The surface this binder covers runs along a helix, around a loop and into a strand, with part of another helix nearby. It belongs to an archaeal transcription regulator, an AsnC/Lrp ligand binding domain-containing protein.

The target sequence: MLFQICDTMNRVYVLVNVKRGTVKDVLKEISRLKGVSEVSIVSGRYDMFAKIEGESLPVITDTIINRIHKIVGVERTETLIALDLDITGEEGPAVRAF

The starting binder, a nanobody: QVQLQESGGGLVQPGGSLRLSCAASGSIESIYAMGWYRQPPGKQREWVATINSNGFPVYADSVKGRFAISRDNAKNTVYLQMNDLKPEDTAVYYCNAEDDGRDSWGQGTQVTVSS

A model of the two together, with the target as the first chain:
Amino acid sequence: MLFQICDTMNRVYVLVNVKRGTVKDVLKEISRLKGVSEVSIVSGRYDMFAKIEGESLPVITDTIINRIHKIVGVERTETLIALDLDITGEEGPAVRAF
Amino acid sequence: QVQLQESGGGLVQPGGSLRLSCAASGSIESIYAMGWYRQPPGKQREWVATINSNGFPVYADSVKGRFAISRDNAKNTVYLQMNDLKPEDTAVYYCNAEDDGRDSWGQGTQVTVSS
């Protein structure tokens, strides 16, 4: 398969807390990672927000565990997996599957 | 092994513009991010801008709004458009490529901003 209609992207959001004084360094390192389509400094309980897109959820979770968690200054992450939800009349398929 | 070749450096007056190019060749299949660093005279190398394979750019504060990084994945080439150049931008500019946590570097191209 040499070409693909890329309409089945997984989207994962990662909330990140960092050590004081490391925000710019962590921002740079996250921005270099495969699949990262947004990284922002945010207010509230977390310091940063990152959006990661890719065709494979296991690959995205590997990036979080083996790259983001190993960045100097990263203290805590919370991962949110986007679900495909048809808002026009249904709950999400994953919510109804069990 | 990744080979990086910079071009586009030169002498320009303050307020002028230059466009740097960096072509990647060799074992390029796993390059995730490319970017630019610079080394001003007598100073340590400093980060300028990064762009990942998705086209997401990030800039150092000192160049934000004046420099624009872009990427042509078909040519494995990254560009740095430098506008409103200042004497402080004088440096050797190095192309960088990141491959699964490993960095490759070009030889550098001199940019001199002087009247």

Every structure and binding outcome here comes from computational prediction, not measurement. Residues are numbered sequentially along each chain, without an antibody numbering scheme. Each variant is made from the best design so far, the incumbent, and compared with it.

## A33K and F56I

Are A33K in CDR1 and F56I in CDR2 tolerated without loss of predicted affinity? Neither original residue has known partners, because the starting design cannot be placed reliably on the target.

No, predicted affinity falls. The variant cannot be placed either, so no contacts explain the loss.

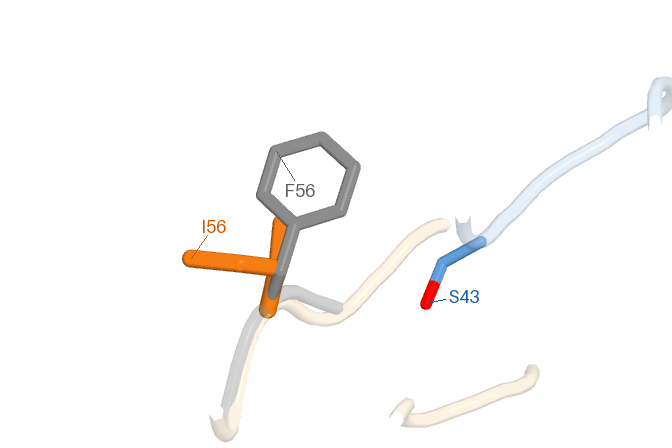
F56I near target S43, with the old binder laid onto the new pose; in close-ups the old side chain is gray, the new one orange and target residues blue. These views use one predicted model apiece and draw its polar contacts as dashes; the text counts only contacts that most of the models share.

## T50W and F56T

Is pairing T50W with F56T harmful or helpful? Both lie in CDR2, with their original contacts unknown.

Harmful, the prediction suggests. One side chain grows and the other shrinks, but the binder's position remains uncertain and we cannot blame either.

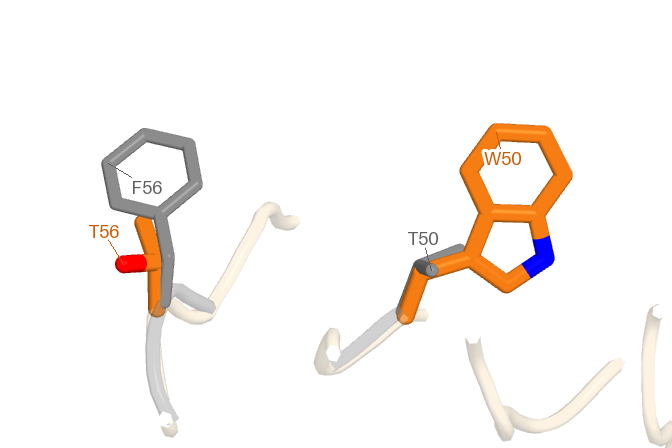
F56T and T50W, with the old binder laid onto the new pose and no target residue close enough to draw.

## S53L and D103S

Is a variant with S53L in CDR2 and D103S in CDR3 predicted to be worse at binding than the incumbent? Again, we cannot say what the old residues touch.

Yes, it is predicted to be worse. No dependable pose emerges to show why, and the starting design stays.

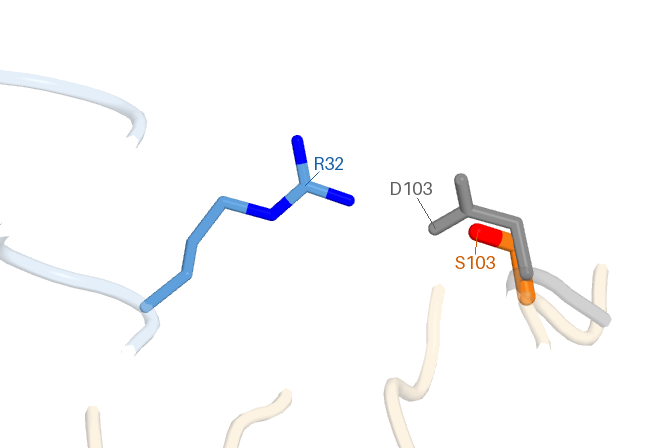
D103S beside target R32.

## F56Y and N96D

Should we consider F56Y with N96D a downgrade? The first adds a hydroxyl to a CDR2 ring and the second a negative charge at the base of CDR3, where neither old residue has established contacts.

No, it is a large predicted upgrade, and both mutations enter the new incumbent. A credible pose appears: binder Y56 lies against target S31, V36, S37, E38 and V39 and hydrogen-bonds to the V39 backbone, while binder D96 forms a salt bridge with target R32. A ring anchored to a strand and an acid facing an arginine both make chemical sense, though this variant cannot divide the credit.

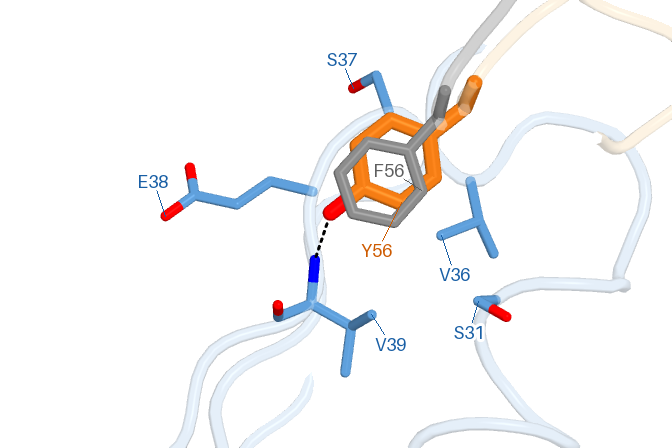
F56Y with target S31, V36, S37, E38 and V39.

## Y32F and Y56E

Are Y32F and Y56E bad news for modelled binding? Binder Y32, in CDR1, rests against target R67, and Y56 covers S31 and the stretch from V36 to V39.

Yes, predicted binding suffers badly, and the pose becomes unreliable. Glutamate probably makes a poor substitute for the ring and may be repelled by target E38, although the hydroxyl lost at binder position 32 could also matter.

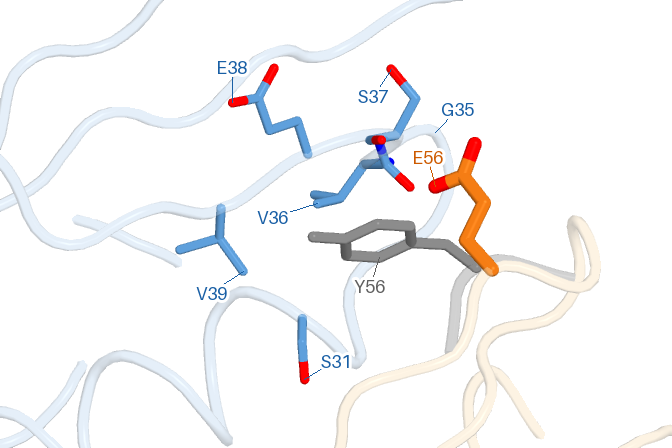
Y56E laid onto the earlier design's pose, with target S31 and G35 through V39.

## P57I and D96N

How does a variant with P57I and D96N stack up against the incumbent? Binder P57, in CDR2, has no lasting target contact, while D96 pairs with target R32.

Roughly level in predicted binding, so the incumbent stays. I57 also makes no lasting contact, N96 hydrogen-bonds to R32, and the binder's framework Y37 now meets target K28. The charge at 96 may be dispensable, or P57I may offset its loss.

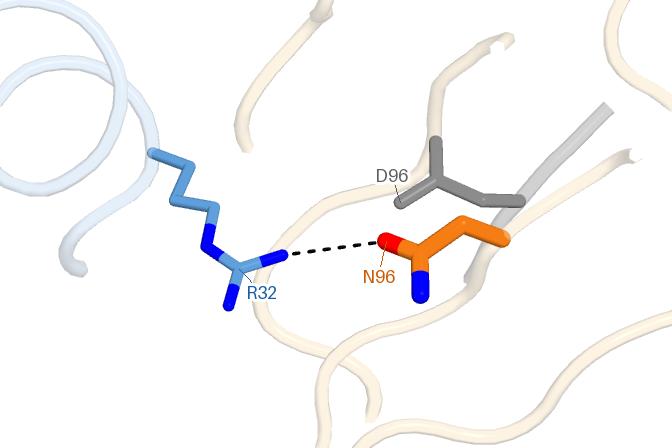
D96N beside target R32.

## Y32R and Y56T

Are Y32R and Y56T tolerated without loss of computed affinity? These tyrosines lie against target R67 and the patch from S31 to V39, respectively.

No, much of the predicted affinity is lost. The binder's new arginine sits close to the like charge of target R67, and T56 reaches only S37. The pose shifts: binder W47 meets S31 and V39 and T50 bonds to S31, but N52 and N54 lose backbone bonds to S31 and G35. Repulsion and reduced coverage probably both contribute.

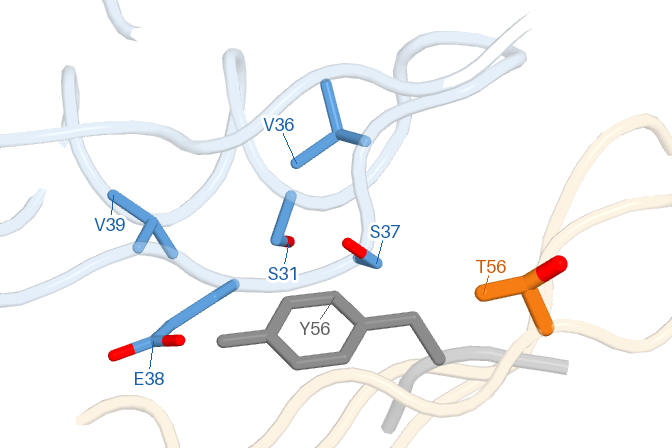
Y56T with target S31 and V36 through V39.

## Y56K and E98S

Is combining Y56K with E98S harmful or helpful? Y56 holds the target strand, while E98, in CDR3, leans on target R32 and forms a salt bridge with R67.

Very harmful, according to the prediction, and no trustworthy pose remains. The variant gives up both the ring and an acid facing arginines, and either loss could be responsible.

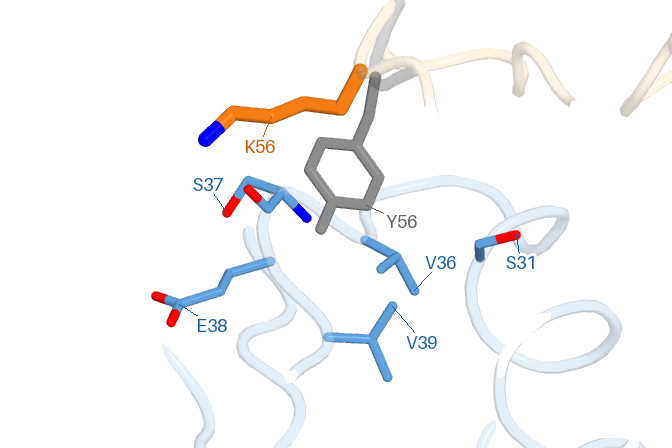
Y56K laid onto the earlier design's pose, with target S31 and V36 through V39.

## N52L and D96W

Is a variant with N52L and D96W predicted to bind worse than the incumbent? N52, in CDR2, hydrogen-bonds to the backbone of target S31, L33 and V36 and touches R32, the partner of binder D96.

Yes, far worse in the prediction, with no reliable placement. Leucine's side chain cannot make hydrogen bonds, and tryptophan brings bulk where there was a salt bridge. Both are plausible causes.

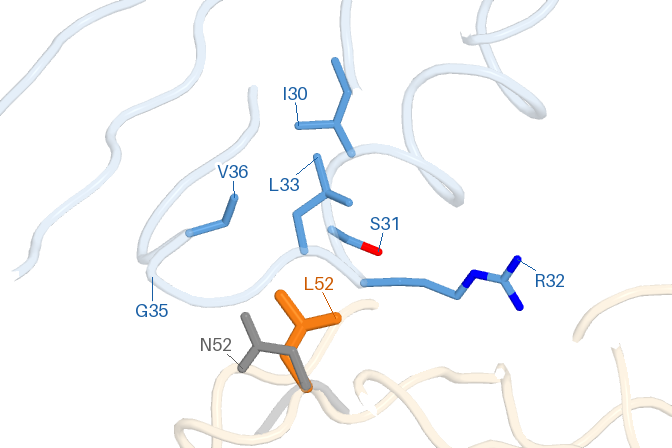
N52L laid onto the earlier design's pose, with target I30 through L33, G35 and V36.

## A33E and Y56H

Would A33E with Y56H count as a downgrade? Binder A33 sits against target R32, and Y56 lies along the strand.

Yes, a steep predicted downgrade, leaving the pose uncertain. An acid near arginine sounds attractive, but glutamate may not fit where alanine does, and histidine has less reach than tyrosine.

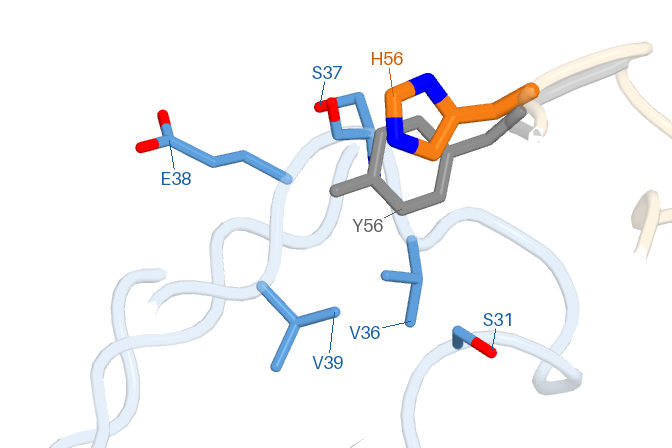
Y56H laid onto the earlier design's pose, with target S31 and V36 through V39.

## S53A and D100N

Do S53A and D100N spell trouble for modelled binding? Binder S53 only grazes target K34, and D100, in CDR3, only brushes R67.

Yes, predicted binding drops sharply, and the binder can no longer be placed with confidence. Such faint contacts do not explain so large a loss. Longer-range attraction or loop shape may be involved.

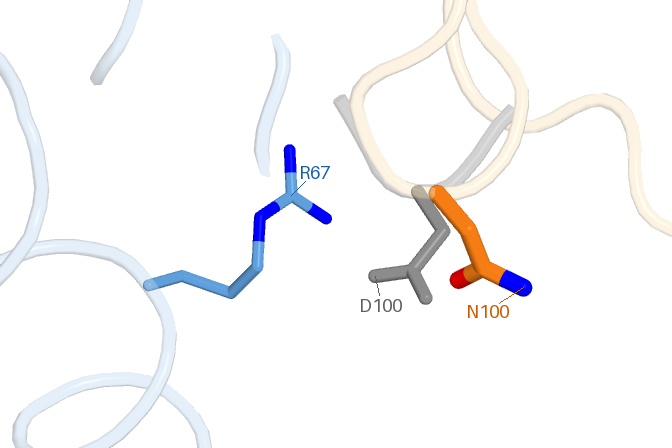
D100N laid onto the earlier design's pose, with target R67.

## Y32D

Where does Y32D alone stand against the incumbent? The binder's tyrosine rests on target R67.

Ahead of it in predicted binding, so this becomes the incumbent. Binder D32 forms a salt bridge with R67. With only one mutation the credit is clear, and the likely reason is that a complementary charge serves this arginine better than a ring does.

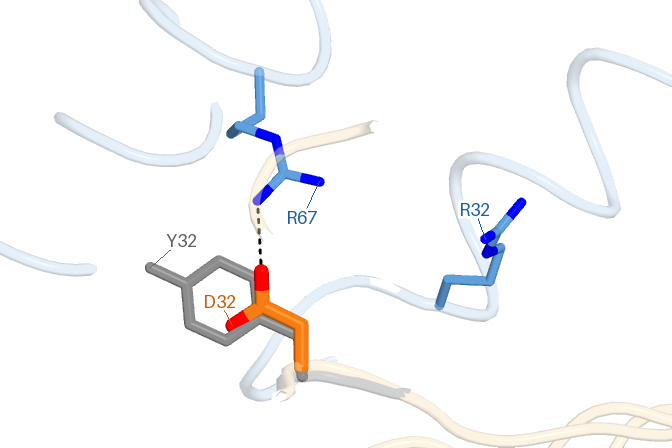
Y32D with target R32 and R67.

## E98D

Is E98D tolerated without loss of expected affinity? Binder E98 touches target R32 and pairs with R67.

No, predicted affinity declines. The shorter D98 still touches R32 and forms salt bridges with both arginines, so the contacts do not explain the decline. An added salt bridge is no guarantee of improvement.

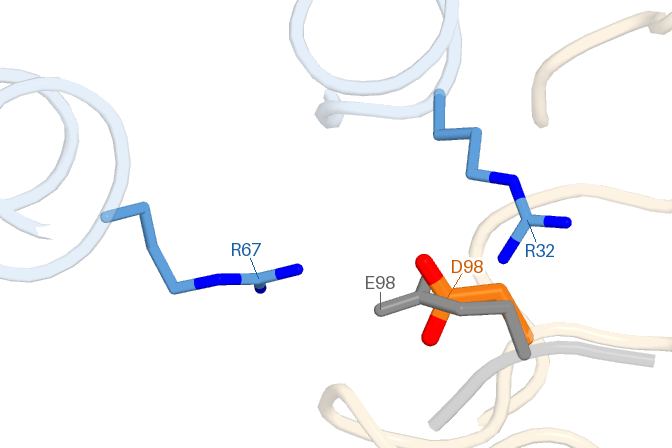
E98D with target R32 and R67.

## A33S

Does A33S harm or help? The methyl group of binder A33 lies against target R32.

It apparently harms predicted binding. S33 keeps the contact and adds a hydrogen bond to R32. Perhaps that bond fails to repay the cost of stripping water from the hydroxyl.

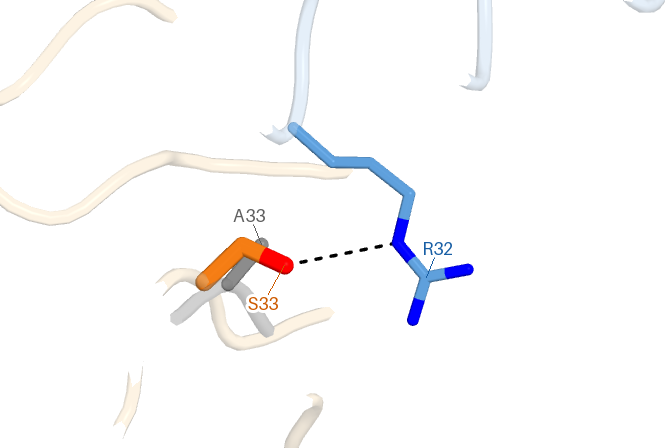
A33S beside target R32.

## I31L and A33S

Is A33S together with I31L expected to be worse at binding than the incumbent? Binder I31, in CDR1, has no persistent target contact, while A33 meets R32.

Yes, this is also predicted to be worse. L31 just reaches target K34, and S33 touches R32 without the hydrogen bond. Serine alone already loses ground, and leucine evidently does not rescue it.

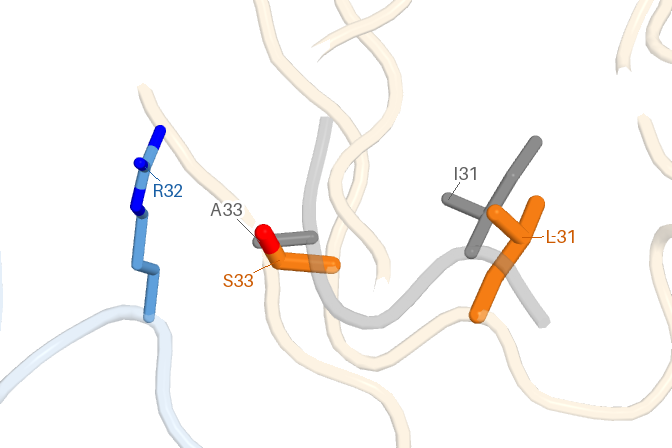
A33S and I31L, with target R32.

## Y56H and D96N

Should Y56H with D96N be considered a step down? Y56 spans target S31 and V36 to V39, and D96 has its salt bridge with R32.

Yes, a long step down in the prediction. H56 bonds to the backbone of S37 and V39 but no longer nestles against S31 or V39, and N96 hardly reaches R32. Binder V58 gains contact with target L27, while N52 and N54 lose backbone bonds to S31 and V36. Since D96N appeared earlier in a level variant, histidine is the likelier cause, though it is not isolated.

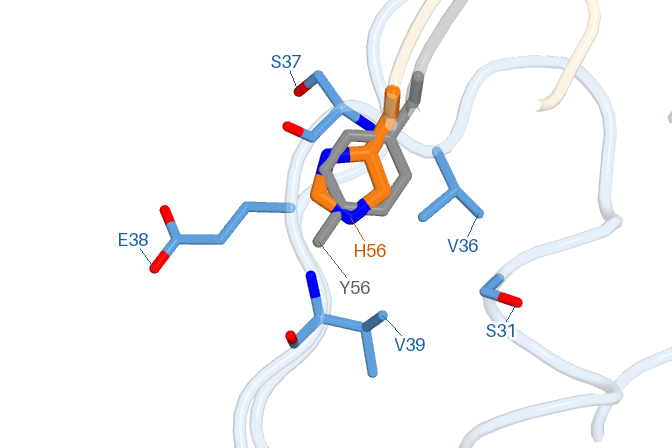
Y56H with target S31 and V36 through V39.

## P57I and E98D

Are P57I and E98D bad news together? Binder P57 makes no sustained target contact, while E98 touches R32 and pairs with R67.

No, good news: predicted binding rises, and both mutations join the incumbent. D98 keeps the R67 salt bridge, binder T50 gains a hydrogen bond to target R32, and binder D103 loses its salt bridge there. Because E98D alone loses ground, P57I makes the difference in this pairing. I57 has no sustained contact either, so it may act indirectly, by freeing the backbone next to Y56.

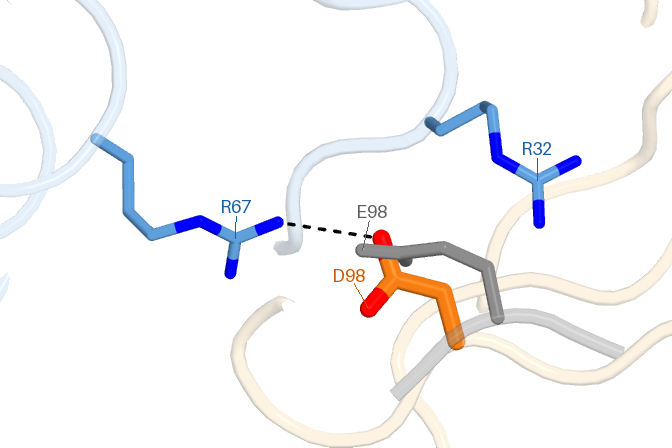
E98D with target R32 and R67.

## D32P and A33S

How does a variant with D32P and A33S compare with the incumbent? Binder D32 pairs with target R67, and A33 rests on target R32.

Far behind it in predicted binding. P32 touches K34 instead of R67, while S33 stays against R32. Binder Y37 trades its hydrogen bond from K28 to R32, and T50 loses hold of R32, although Y56 gains contact with V39 and D98 with R32. The missing salt bridge and proline's rigidity probably add to the cost of serine.

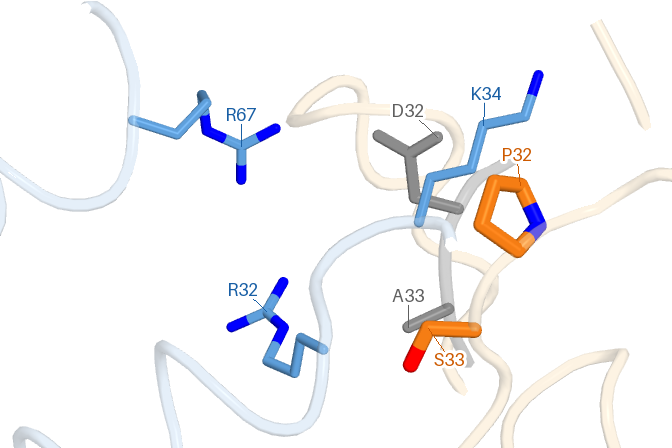
D32P and A33S with target R32, K34 and R67.

## What the target wants

The best design overall carries Y32D, F56Y, P57I, N96D and E98D: QVQLQESGGGLVQPGGSLRLSCAASGSIESIDAMGWYRQPPGKQREWVATINSNGYIVYADSVKGRFAISRDNAKNTVYLQMNDLKPEDTAVYYCDADDDGRDSWGQGTQVTVSS

It is predicted to bind far better than the start, with moderate confidence in the modelled interface.

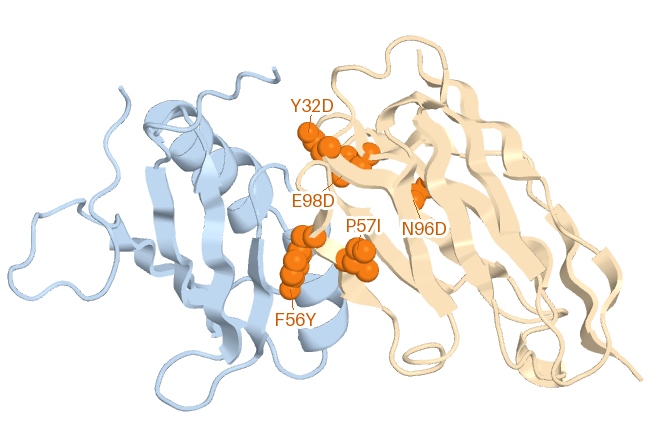
The whole final complex, with the target pale blue, the binder pale orange and side chains that differ from the start as orange spheres.

The predictions favor tyrosine at binder position 56, lying across target S31 and V36 to E38 and bonding to the V39 backbone. Every variant that replaces it falls far behind, though each carries another mutation too. Beside it, asparagines at 52 and 54 bond to the backbone around the target loop, V58 meets S31, and framework Y37 and W47 engage K28.

They also favor acids facing the target's arginines: binder D32, D98 and D100 for R67, and D96 for R32, although asparagine at 96 can be tolerated alongside P57I. Target R32 is further held by a small alanine at 33 and by T50. Aspartate at 98 is favored only in company with isoleucine at 57.

The predictions argue against serine at 33 and, less conclusively, against arginine or proline at 32, hydrophobic replacements at 52 and 96, and removing the acids from CDR3.